The target was a DUF1579 domain-containing protein from an unclassified Caulobacter.

Target sequence: MSHAPSTAAALTGVWNGRYSYDGPYAPGDFVAVLFETGGHVGGTTHEPDWTGTTADRLLYATLEGARQGCDVRFAKTYDGSGGQTHTVRYQGELSPCGTEIEGAWAVPGVCTGRFLMIRPAGKAVAVEREAVEAV

Starting nanobody, numbered sequentially along the chain: QVQLQESGGGLVQAGGSLRLSCKASGITFSLLAMTWYRQAPGKERELVALIDPVGITYTVDSVKGRFTISRDNVQNTVYLEMNNLKPEDTAVYYCNAFDYSSWEFYWGQGTQVTVSS

Modelled complex:
């Protein structure tokens, strides 16, 4: 990377994601809806079973965290509706174009893995580098 | 090849309703996350609503309660039902698909919605 990633105007929007384990478990797909205000990031995720044979495994979670430049950190806490209530720690980097977040996740003492979240490229990702104009 | 074709736009008076459609072809529709975006002149494109492959939806706060996204996996079509339309809803509306199997995005060409006061 030739310079510090620009401050994306916001992480606000819909992100399509996939996570994988550092073990022999199958990856999971998810949708994240994020909202960013002043570097604080909130949102929700859901993880349906796209294969359709066991559609009863539907997981919903809330997200809360922060972004500083390209560094994105958030906690994902399942809401119990799908039988899970634990929290997963995510730490990743926002790409210079503002369209990708890639990094690692962990459930401390239990398991770890990698994740990728992406959204379409376009003018909707105008960066907060023009912050003097953002207000 | 893969095509997304929007329809249903047009001119409508404030308070009126429109239903946008986006028909997908050349792709396995049941594996797509479908999203509507809109772009008004001189403004950045913005998210409006999402529906994932199993029918879970999200709608942005500015249109929540007025707009509803839905899908018909038999017709390979996603819909945006827009009610109580306001002049600020005037924009080109774009259909977007994300295919979880290929990790690729596809865009439609857009349909114009114009809400007169």
């Amino acid at each position: 990377m030739s310079h510090a990633p620009s401050t994306a105007a916001a992480l606000t929007g819909v992100w399509n994601g996939r996570y994988s384990y550092d073990g022999p478990y199958a990856p999971g797909d998810f949708v994240a809806v994020l909202f960013e205000t002043g570097g604080h990031v909130g949102g929700t995720t859901h993880e349906p079973d796209w294969t359709g044979t066991t559609a009863d495994r539907l997981l919903y979670a809330t997200l809360e965290g922060a972004r500083q430049g390209c560094d994105v950190r958030f906690a994902k806490t399942y809401d119990g509706s799908g039988g899970q209530t634990h929290t997963v720690r995510y730490q990743g980097e926002l790409s210079p174009c503002g369209t990708e977040i890639e990094g690692a996740w962990a459930v401390p003492g239990v398991c770890t893995g990698r994740f990728l979240m992406i959204r379409p490229a376009g003018k909707a990702v105008a960066v907060e580098r023009e912050a003097v104009e953002a207000v | 090849q893969v095509q997304l074709q929007e329809s249903g736009g047009g001119l409508v008076q404030a308070g009126g309703s429109l239903r946008l459609s986006c028909k997908a072809s050349g792709i396995t529709f049941s594996l797509l996350a479908m999203t509507w975006y809109r772009q008004a002149p001189g403004k950045e494109r913005e998210l409006v609503a999402l529906i994932d492959p199993v029918g879970i939806t999200y709608t942005v706060d500015s249109v929540k309660g007025r707009f509803t996204i839905s899908r018909d996996n038999v017709q390979n079509t996603v819909y945006l039902e827009m009610n109580n339309l306001k002049p600020e809803d005037t924009a080109v509306y774009y259909c977007n698909a994300f295919d979880y199997s290929s990790w690729e995005f596809y865009w439609g060409q857009g349909t114009q919605v114009t809400v007169s006061s």

All complexes here were modelled, and every binding outcome is a prediction from those models rather than a measurement.

## Variant 1: Positions 52 and 53

Asp52→Thr + Pro53→Ile changed neighbours in the binder's CDR2. The aspartate hydrogen-bonded to target His46, and both old residues lay against target Trp50.

The predicted effect was strongly negative, and the starting design remained the incumbent. No reliable binding mode emerged. Losing the carboxylate, or proline's restraint on the loop, could have been responsible.

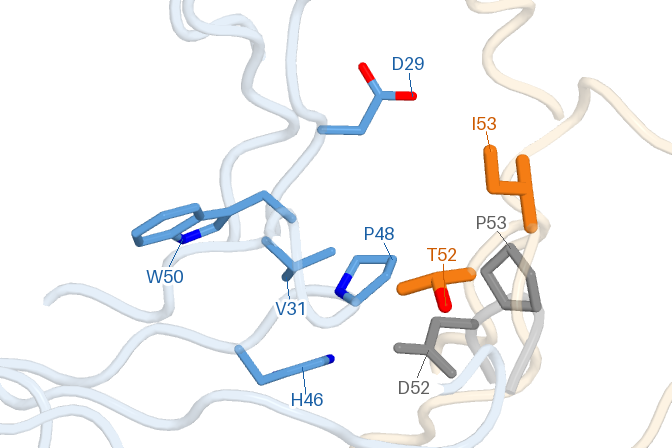
Asp52→Thr + Pro53→Ile near target His46, Pro48 and Trp50, with old side chains gray, new ones orange and target residues blue. Dashes in these pictures mark polar contacts in a single prediction; the discussion ignores those that don't recur across predictions.

## Variant 2: Positions 53, 100 and 105

In Pro53→Phe + Tyr100→Arg + Phe105→Leu, the proline had touched target Trp50. CDR3's Tyr100 had hydrogen-bonded to target Asn16 and the Phe30 backbone, and through its own backbone to Arg18, while contacting Asp29 and Trp50. Binder Phe105 covered target Ile118, Arg119 and Pro120.

This variant badly underperformed in silico and could not be placed with confidence. Several contact patches changed together, so no single swap could be blamed.

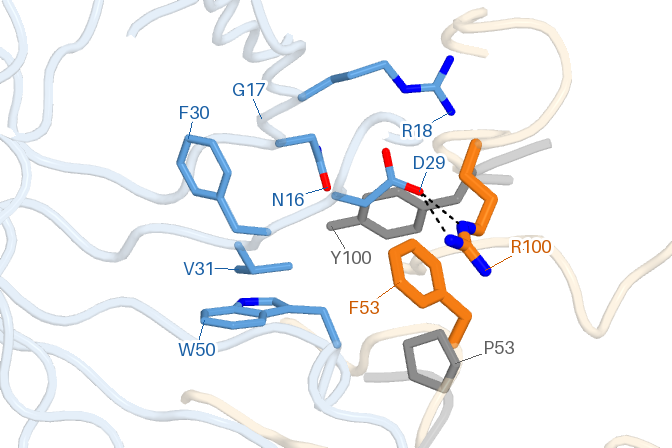
Tyr100→Arg and Pro53→Phe with target Asn16, Arg18, Asp29 and Trp50.

## Variant 3: Positions 58 and 100

Tyr58→Phe + Tyr100→Leu replaced the CDR2 ring resting on target Val33 and Phe35, and the CDR3 ring bonded to target Asn16.

The modelled interaction got much weaker, leaving no trustworthy pose. Both swaps removed a hydroxyl, and leucine presumably could not satisfy the polar groups around position 100.

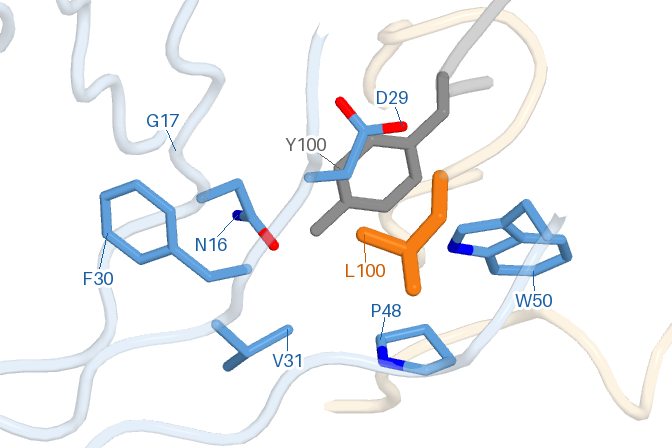
Tyr100→Leu beside target Asn16, Asp29, Phe30 and Trp50.

## Variant 4: Positions 54, 98 and 103

Val54→Lys + Phe98→Val + Trp103→Phe altered a CDR2 valine on target Pro48 and Trp50, and two CDR3 aromatics. Phe98 touched target Asn16 and Ile118, while Trp103 spanned target Gly17, Arg18, Leu116 and Ile118.

It came out behind in the prediction. The binder shifted, with Lys54 meeting target Tyr60 and forming a salt bridge to Asp79. Val98 touched target Val14, Asn16 and Val31, and Phe103 kept the tryptophan's partners, adding Asn16. Binder Asp52 lost its bond to target His46, but so did a later variant, so the smaller CDR3 side chains may have mattered more.

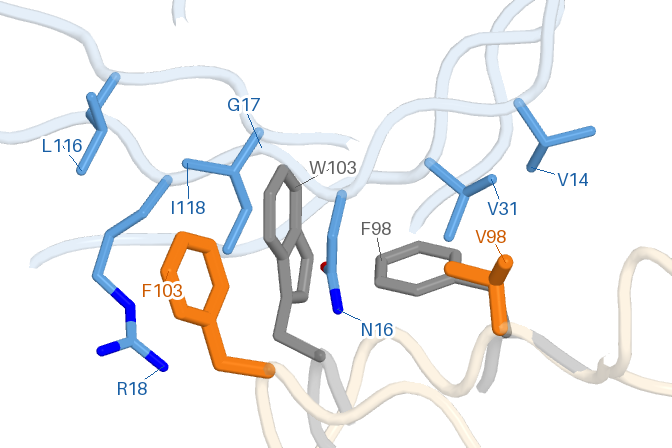
Trp103→Phe and Phe98→Val near target Val14, Asn16, Leu116 and Ile118, with the old binder laid onto the new pose.

## Variant 5: Positions 98, 100 and 105

Phe98→Leu + Tyr100→His + Phe105→Gly stayed within CDR3, changing rings that lay against target Asn16, Trp50 and Ile118.

The swaps were predicted to destabilize the complex severely, and the model settled on no dependable arrangement. Shrinking all three probably removed too much packing surface.

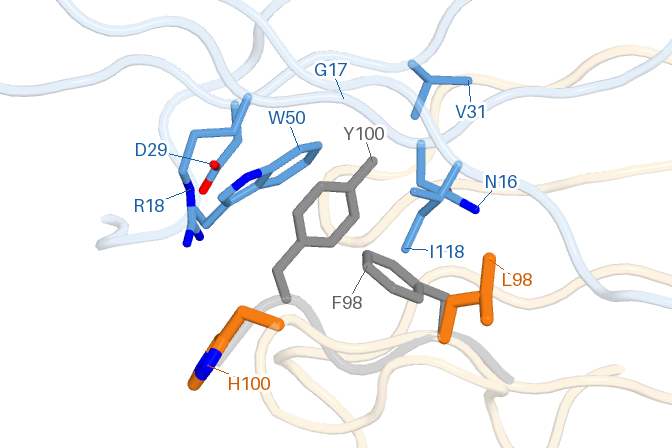
Tyr100→His and Phe98→Leu near target Asn16, Asp29 and Ile118, with the variant laid onto the earlier design's pose.

## Variant 6: Positions 58, 98 and 105

Tyr58→Phe + Phe98→Glu + Phe105→Ile affected the binder's contact with target Val33 and Phe35, and both phenylalanines on target Ile118.

The variant fell far behind in the prediction, with its placement uncertain. Burying a glutamate's charge beside hydrophobic residues was one plausible cost.

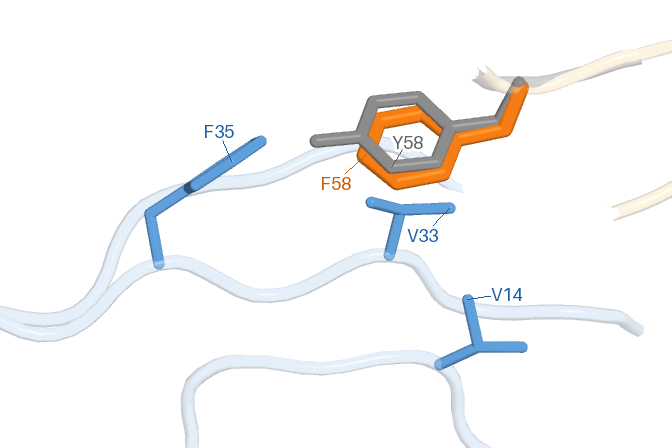
Tyr58→Phe by target Val14, Val33 and Phe35, with the variant laid onto the earlier design's pose.

## Variant 7: Positions 98 and 100

Phe98→Gln + Tyr100→Gly replaced the ring on target Asn16 and Ile118, along with the tyrosine and its hydrogen bonds around target Asn16 and Phe30.

The modelled interaction got stronger, and this became the incumbent. In a shifted pose, Gln98 hydrogen-bonded to target Asn16 and the Val14 backbone, while Gly100 only grazed target Asp29, Phe30 and Val31. Binder Leu31 gained target Leu58, and binder Leu50 gained target Gly13 and Val33, although the Asp52 bond to target His46 and the Pro53 contact with target Trp50 disappeared.

A neutral amide can pair with a strand's backbone, and glycine may have made room for the move. The two contributions could not be separated.

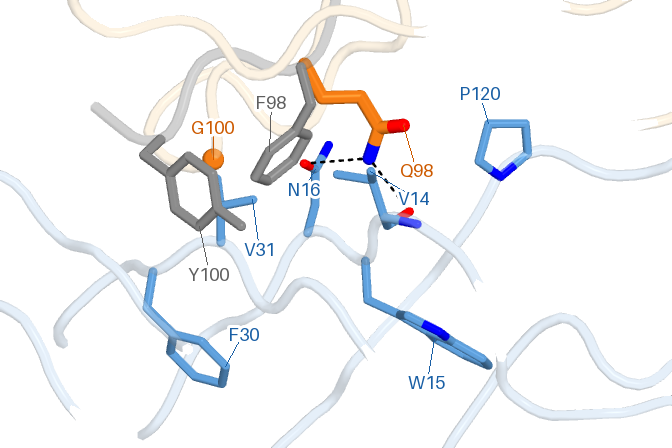
Tyr100→Gly and Phe98→Gln near target Val14, Asn16, Phe30 and Val31, with the old binder laid onto the new pose.

## Variant 8: Positions 54, 99 and 105

Val54→Pro + Asp99→Tyr + Phe105→Lys came next. Binder Val54 now rested on target Tyr60, Asp99 brushed target Asn16, and Phe105 covered target Asn16, Ile118, Arg119 and Pro120.

The predicted effect was sharply negative, with no credible pose. Lysine likely suited Phe105's largely nonpolar seat poorly, and consecutive prolines may have distorted CDR2.

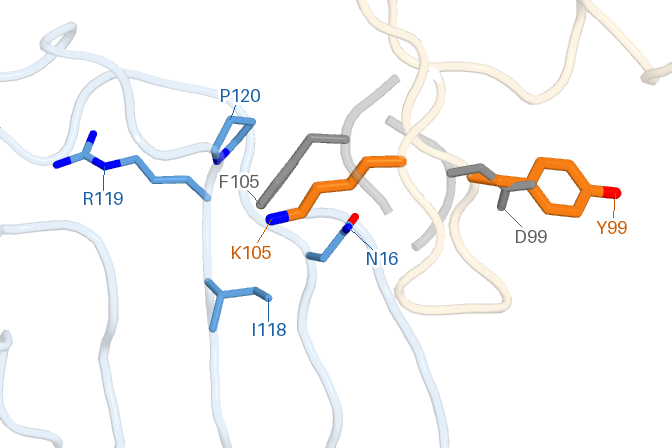
Phe105→Lys and Asp99→Tyr with target Asn16, Ile118, Arg119 and Pro120.

## Variant 9: Positions 58 and 100

Tyr58→Phe + Gly100→Tyr changed the ring now on target Thr12 and Phe35, and the glycine skimming target Asp29, Phe30 and Val31.

It underperformed the incumbent by a wide margin in silico. Phe58 kept the same partners, and Tyr100 lay against target Phe30, Pro48 and Leu58 rather than regaining its original site. Binder Glu104 lost a backbone hydrogen bond to target Asn16, and framework Arg45 left target Lys123. The restored bulk may have displaced CDR3, though the missing hydroxyl at 58 could also have counted.

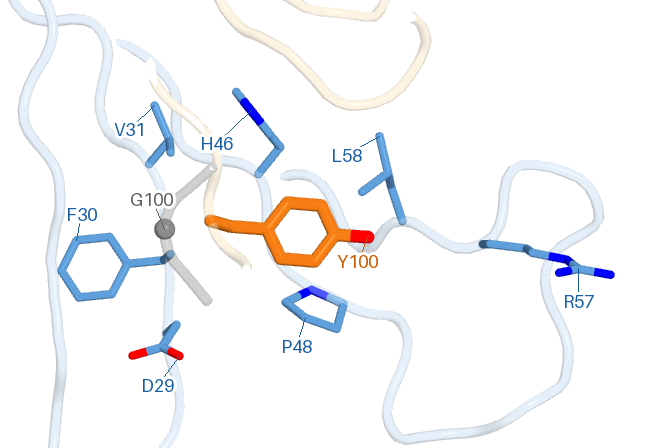
Gly100→Tyr among target Phe30, Val31, Pro48 and Leu58.

## Variant 10: Positions 100 and 105

Gly100→Leu + Phe105→Val enlarged the residue near target Val31 and trimmed the one over target Ile118 and Pro120.

The modelled interaction weakened greatly, and the binder's position was unresolved. Crowding at 100 and lost packing at 105 were both plausible causes.

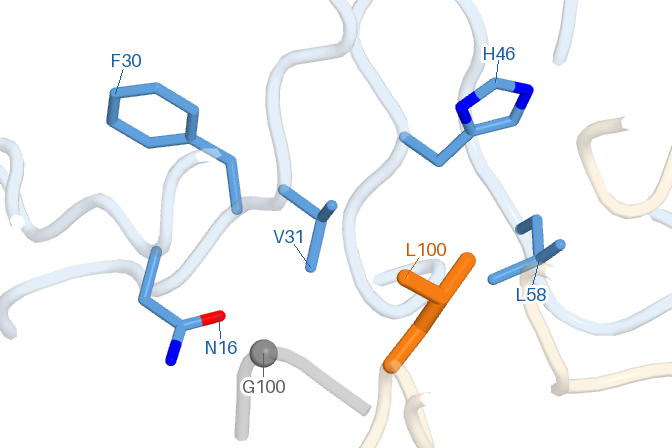
Gly100→Leu near target Asn16, Phe30, Val31 and His46.

## Variant 11: Positions 96 and 103

Asn96→Gly + Trp103→Arg replaced an asparagine just reaching target Pro120 and the indole lying across target Gly17, Arg18, Leu116 and Ile118.

The pair was predicted to destabilize the complex heavily, and no convincing pose resulted. Arginine would have brought positive charge next to target Arg18, while glycine may have loosened the base of CDR3.

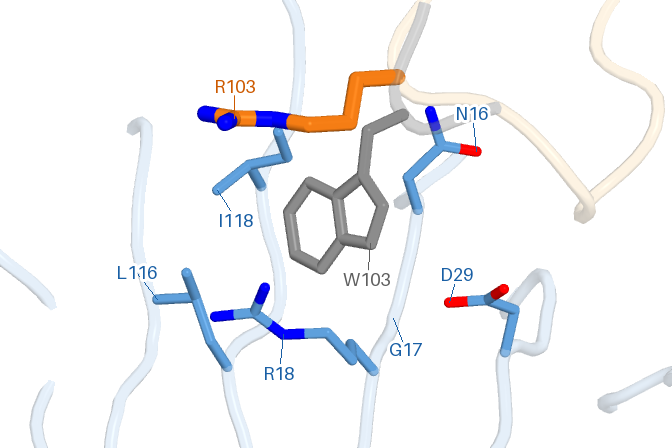
Trp103→Arg against target Gly17, Arg18, Leu116 and Ile118.

## Variant 12: Positions 31, 50 and 101

Leu31→Glu + Leu50→Phe + Ser101→Asn involved every CDR. Binder Leu31 touched target Leu58, Leu50 sat on target Gly13, Val14 and Val33, and Ser101 made glancing contact with target Asp29.

The variant came out ahead in the prediction and took over as incumbent. Glu31 stayed on target Leu58, adding a salt bridge to Arg57 and a backbone hydrogen bond to His46. Phe50 extended the leucine's footprint to target Thr12 and Phe35, and Asn101 met target Pro48. Binder Tyr37 and Ile56 also gained target Pro120 and Phe35, respectively. Charge pairing and fuller coverage of the hydrophobic strands probably helped, but no swap was tested alone.

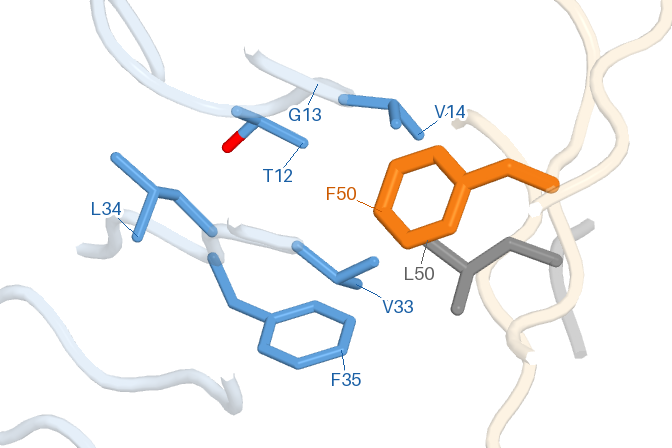
Leu50→Phe over target Thr12, Gly13, Val14, Val33 and Phe35.

## Variant 13: Positions 31, 33 and 52

Glu31→Ser + Ala33→Gly + Asp52→Asn changed the salt-bridge partner of target Arg57, an alanine lightly touching target Val14, Val31 and His46, and the aspartate now bonded to target Thr44.

The predicted effect was markedly negative, and the binding mode was left in doubt. Serine could not preserve the salt bridge, and removing both acids likely weakened this polar patch.

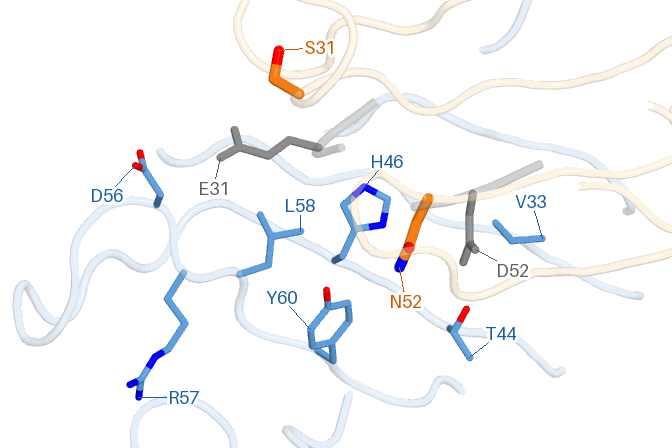
Glu31→Ser and Asp52→Asn near target Thr44, His46, Arg57 and Leu58.

## Variant 14: Positions 54 and 101

Val54→Ser + Asn101→Ser put serines where the binder met target Tyr60 and Pro48, respectively.

It finished far behind in the prediction, without a reliable pose. Serine at 101 had been tolerated in earlier incumbents, which pointed tentatively to the loss of valine's hydrophobic contact.

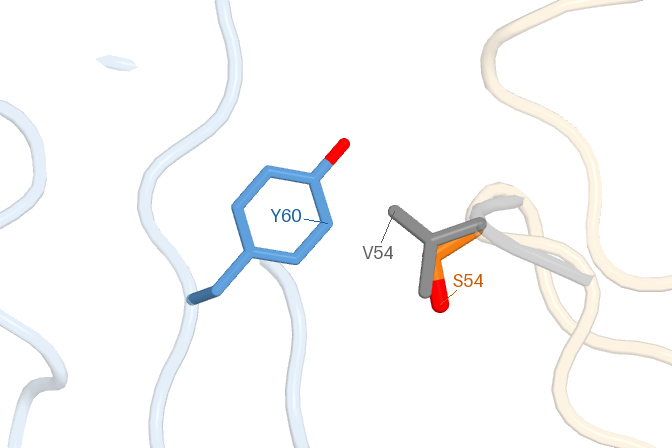
Val54→Ser beside target Tyr60, with the variant laid onto the earlier design's pose.

## Variant 15: Positions 58, 98 and 102

Tyr58→Leu + Gln98→Met + Ser102→Tyr replaced the ring on target Thr12 and Phe35, the amide bonded to target Val14 and Asn16, and a serine at the edge of target Asn16.

The modelled interaction got far weaker, and no pose was well supported. Methionine could not reproduce glutamine's hydrogen bonds, although the other swaps may also have hurt.

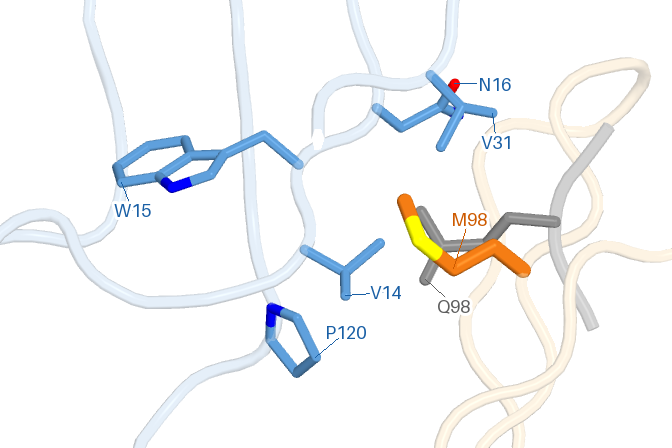
Gln98→Met with target Val14, Trp15, Asn16 and Val31.

## What the predictions favored

Variant 12 was best overall, far outperforming the start in silico with a confidently modelled interface. It carried Leu31→Glu + Leu50→Phe + Phe98→Gln + Tyr100→Gly + Ser101→Asn.

Final sequence: QVQLQESGGGLVQAGGSLRLSCKASGITFSELAMTWYRQAPGKERELVAFIDPVGITYTVDSVKGRFTISRDNVQNTVYLEMNNLKPEDTAVYYCNAQDGNSWEFYWGQGTQVTVSS

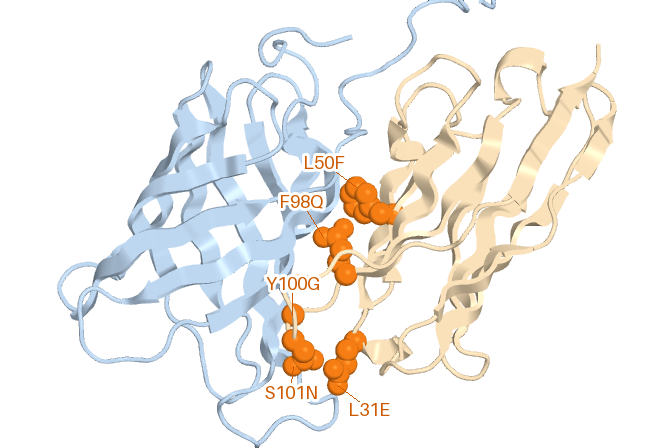
The whole final complex, with the target pale blue, the binder pale orange and side chains that differ from the start as orange spheres.

Since swaps always came in groups, preferences at single positions remained inferences. The predictions favored aromatic cover on two target surfaces: binder Phe50 and Tyr58 over the strands bearing Thr12, Val14, Val33 and Phe35, and binder Trp103 and Phe105 over Gly17, Leu116, Ile118 and Pro120. They favored a neutral amide at binder 98 for target Asn16 and the Val14 backbone, with glycine at 100. Acids at binder 31 and 52 suited target Arg57 and Thr44, and a small hydrophobic residue at 54 suited target Tyr60.

The changes to avoid, by these predictions, were bulk at binder 100 once Gln98 was present, smaller or charged replacements at 103 and 105, loss of the acids, and replacement of Pro53, Val54 or Tyr58.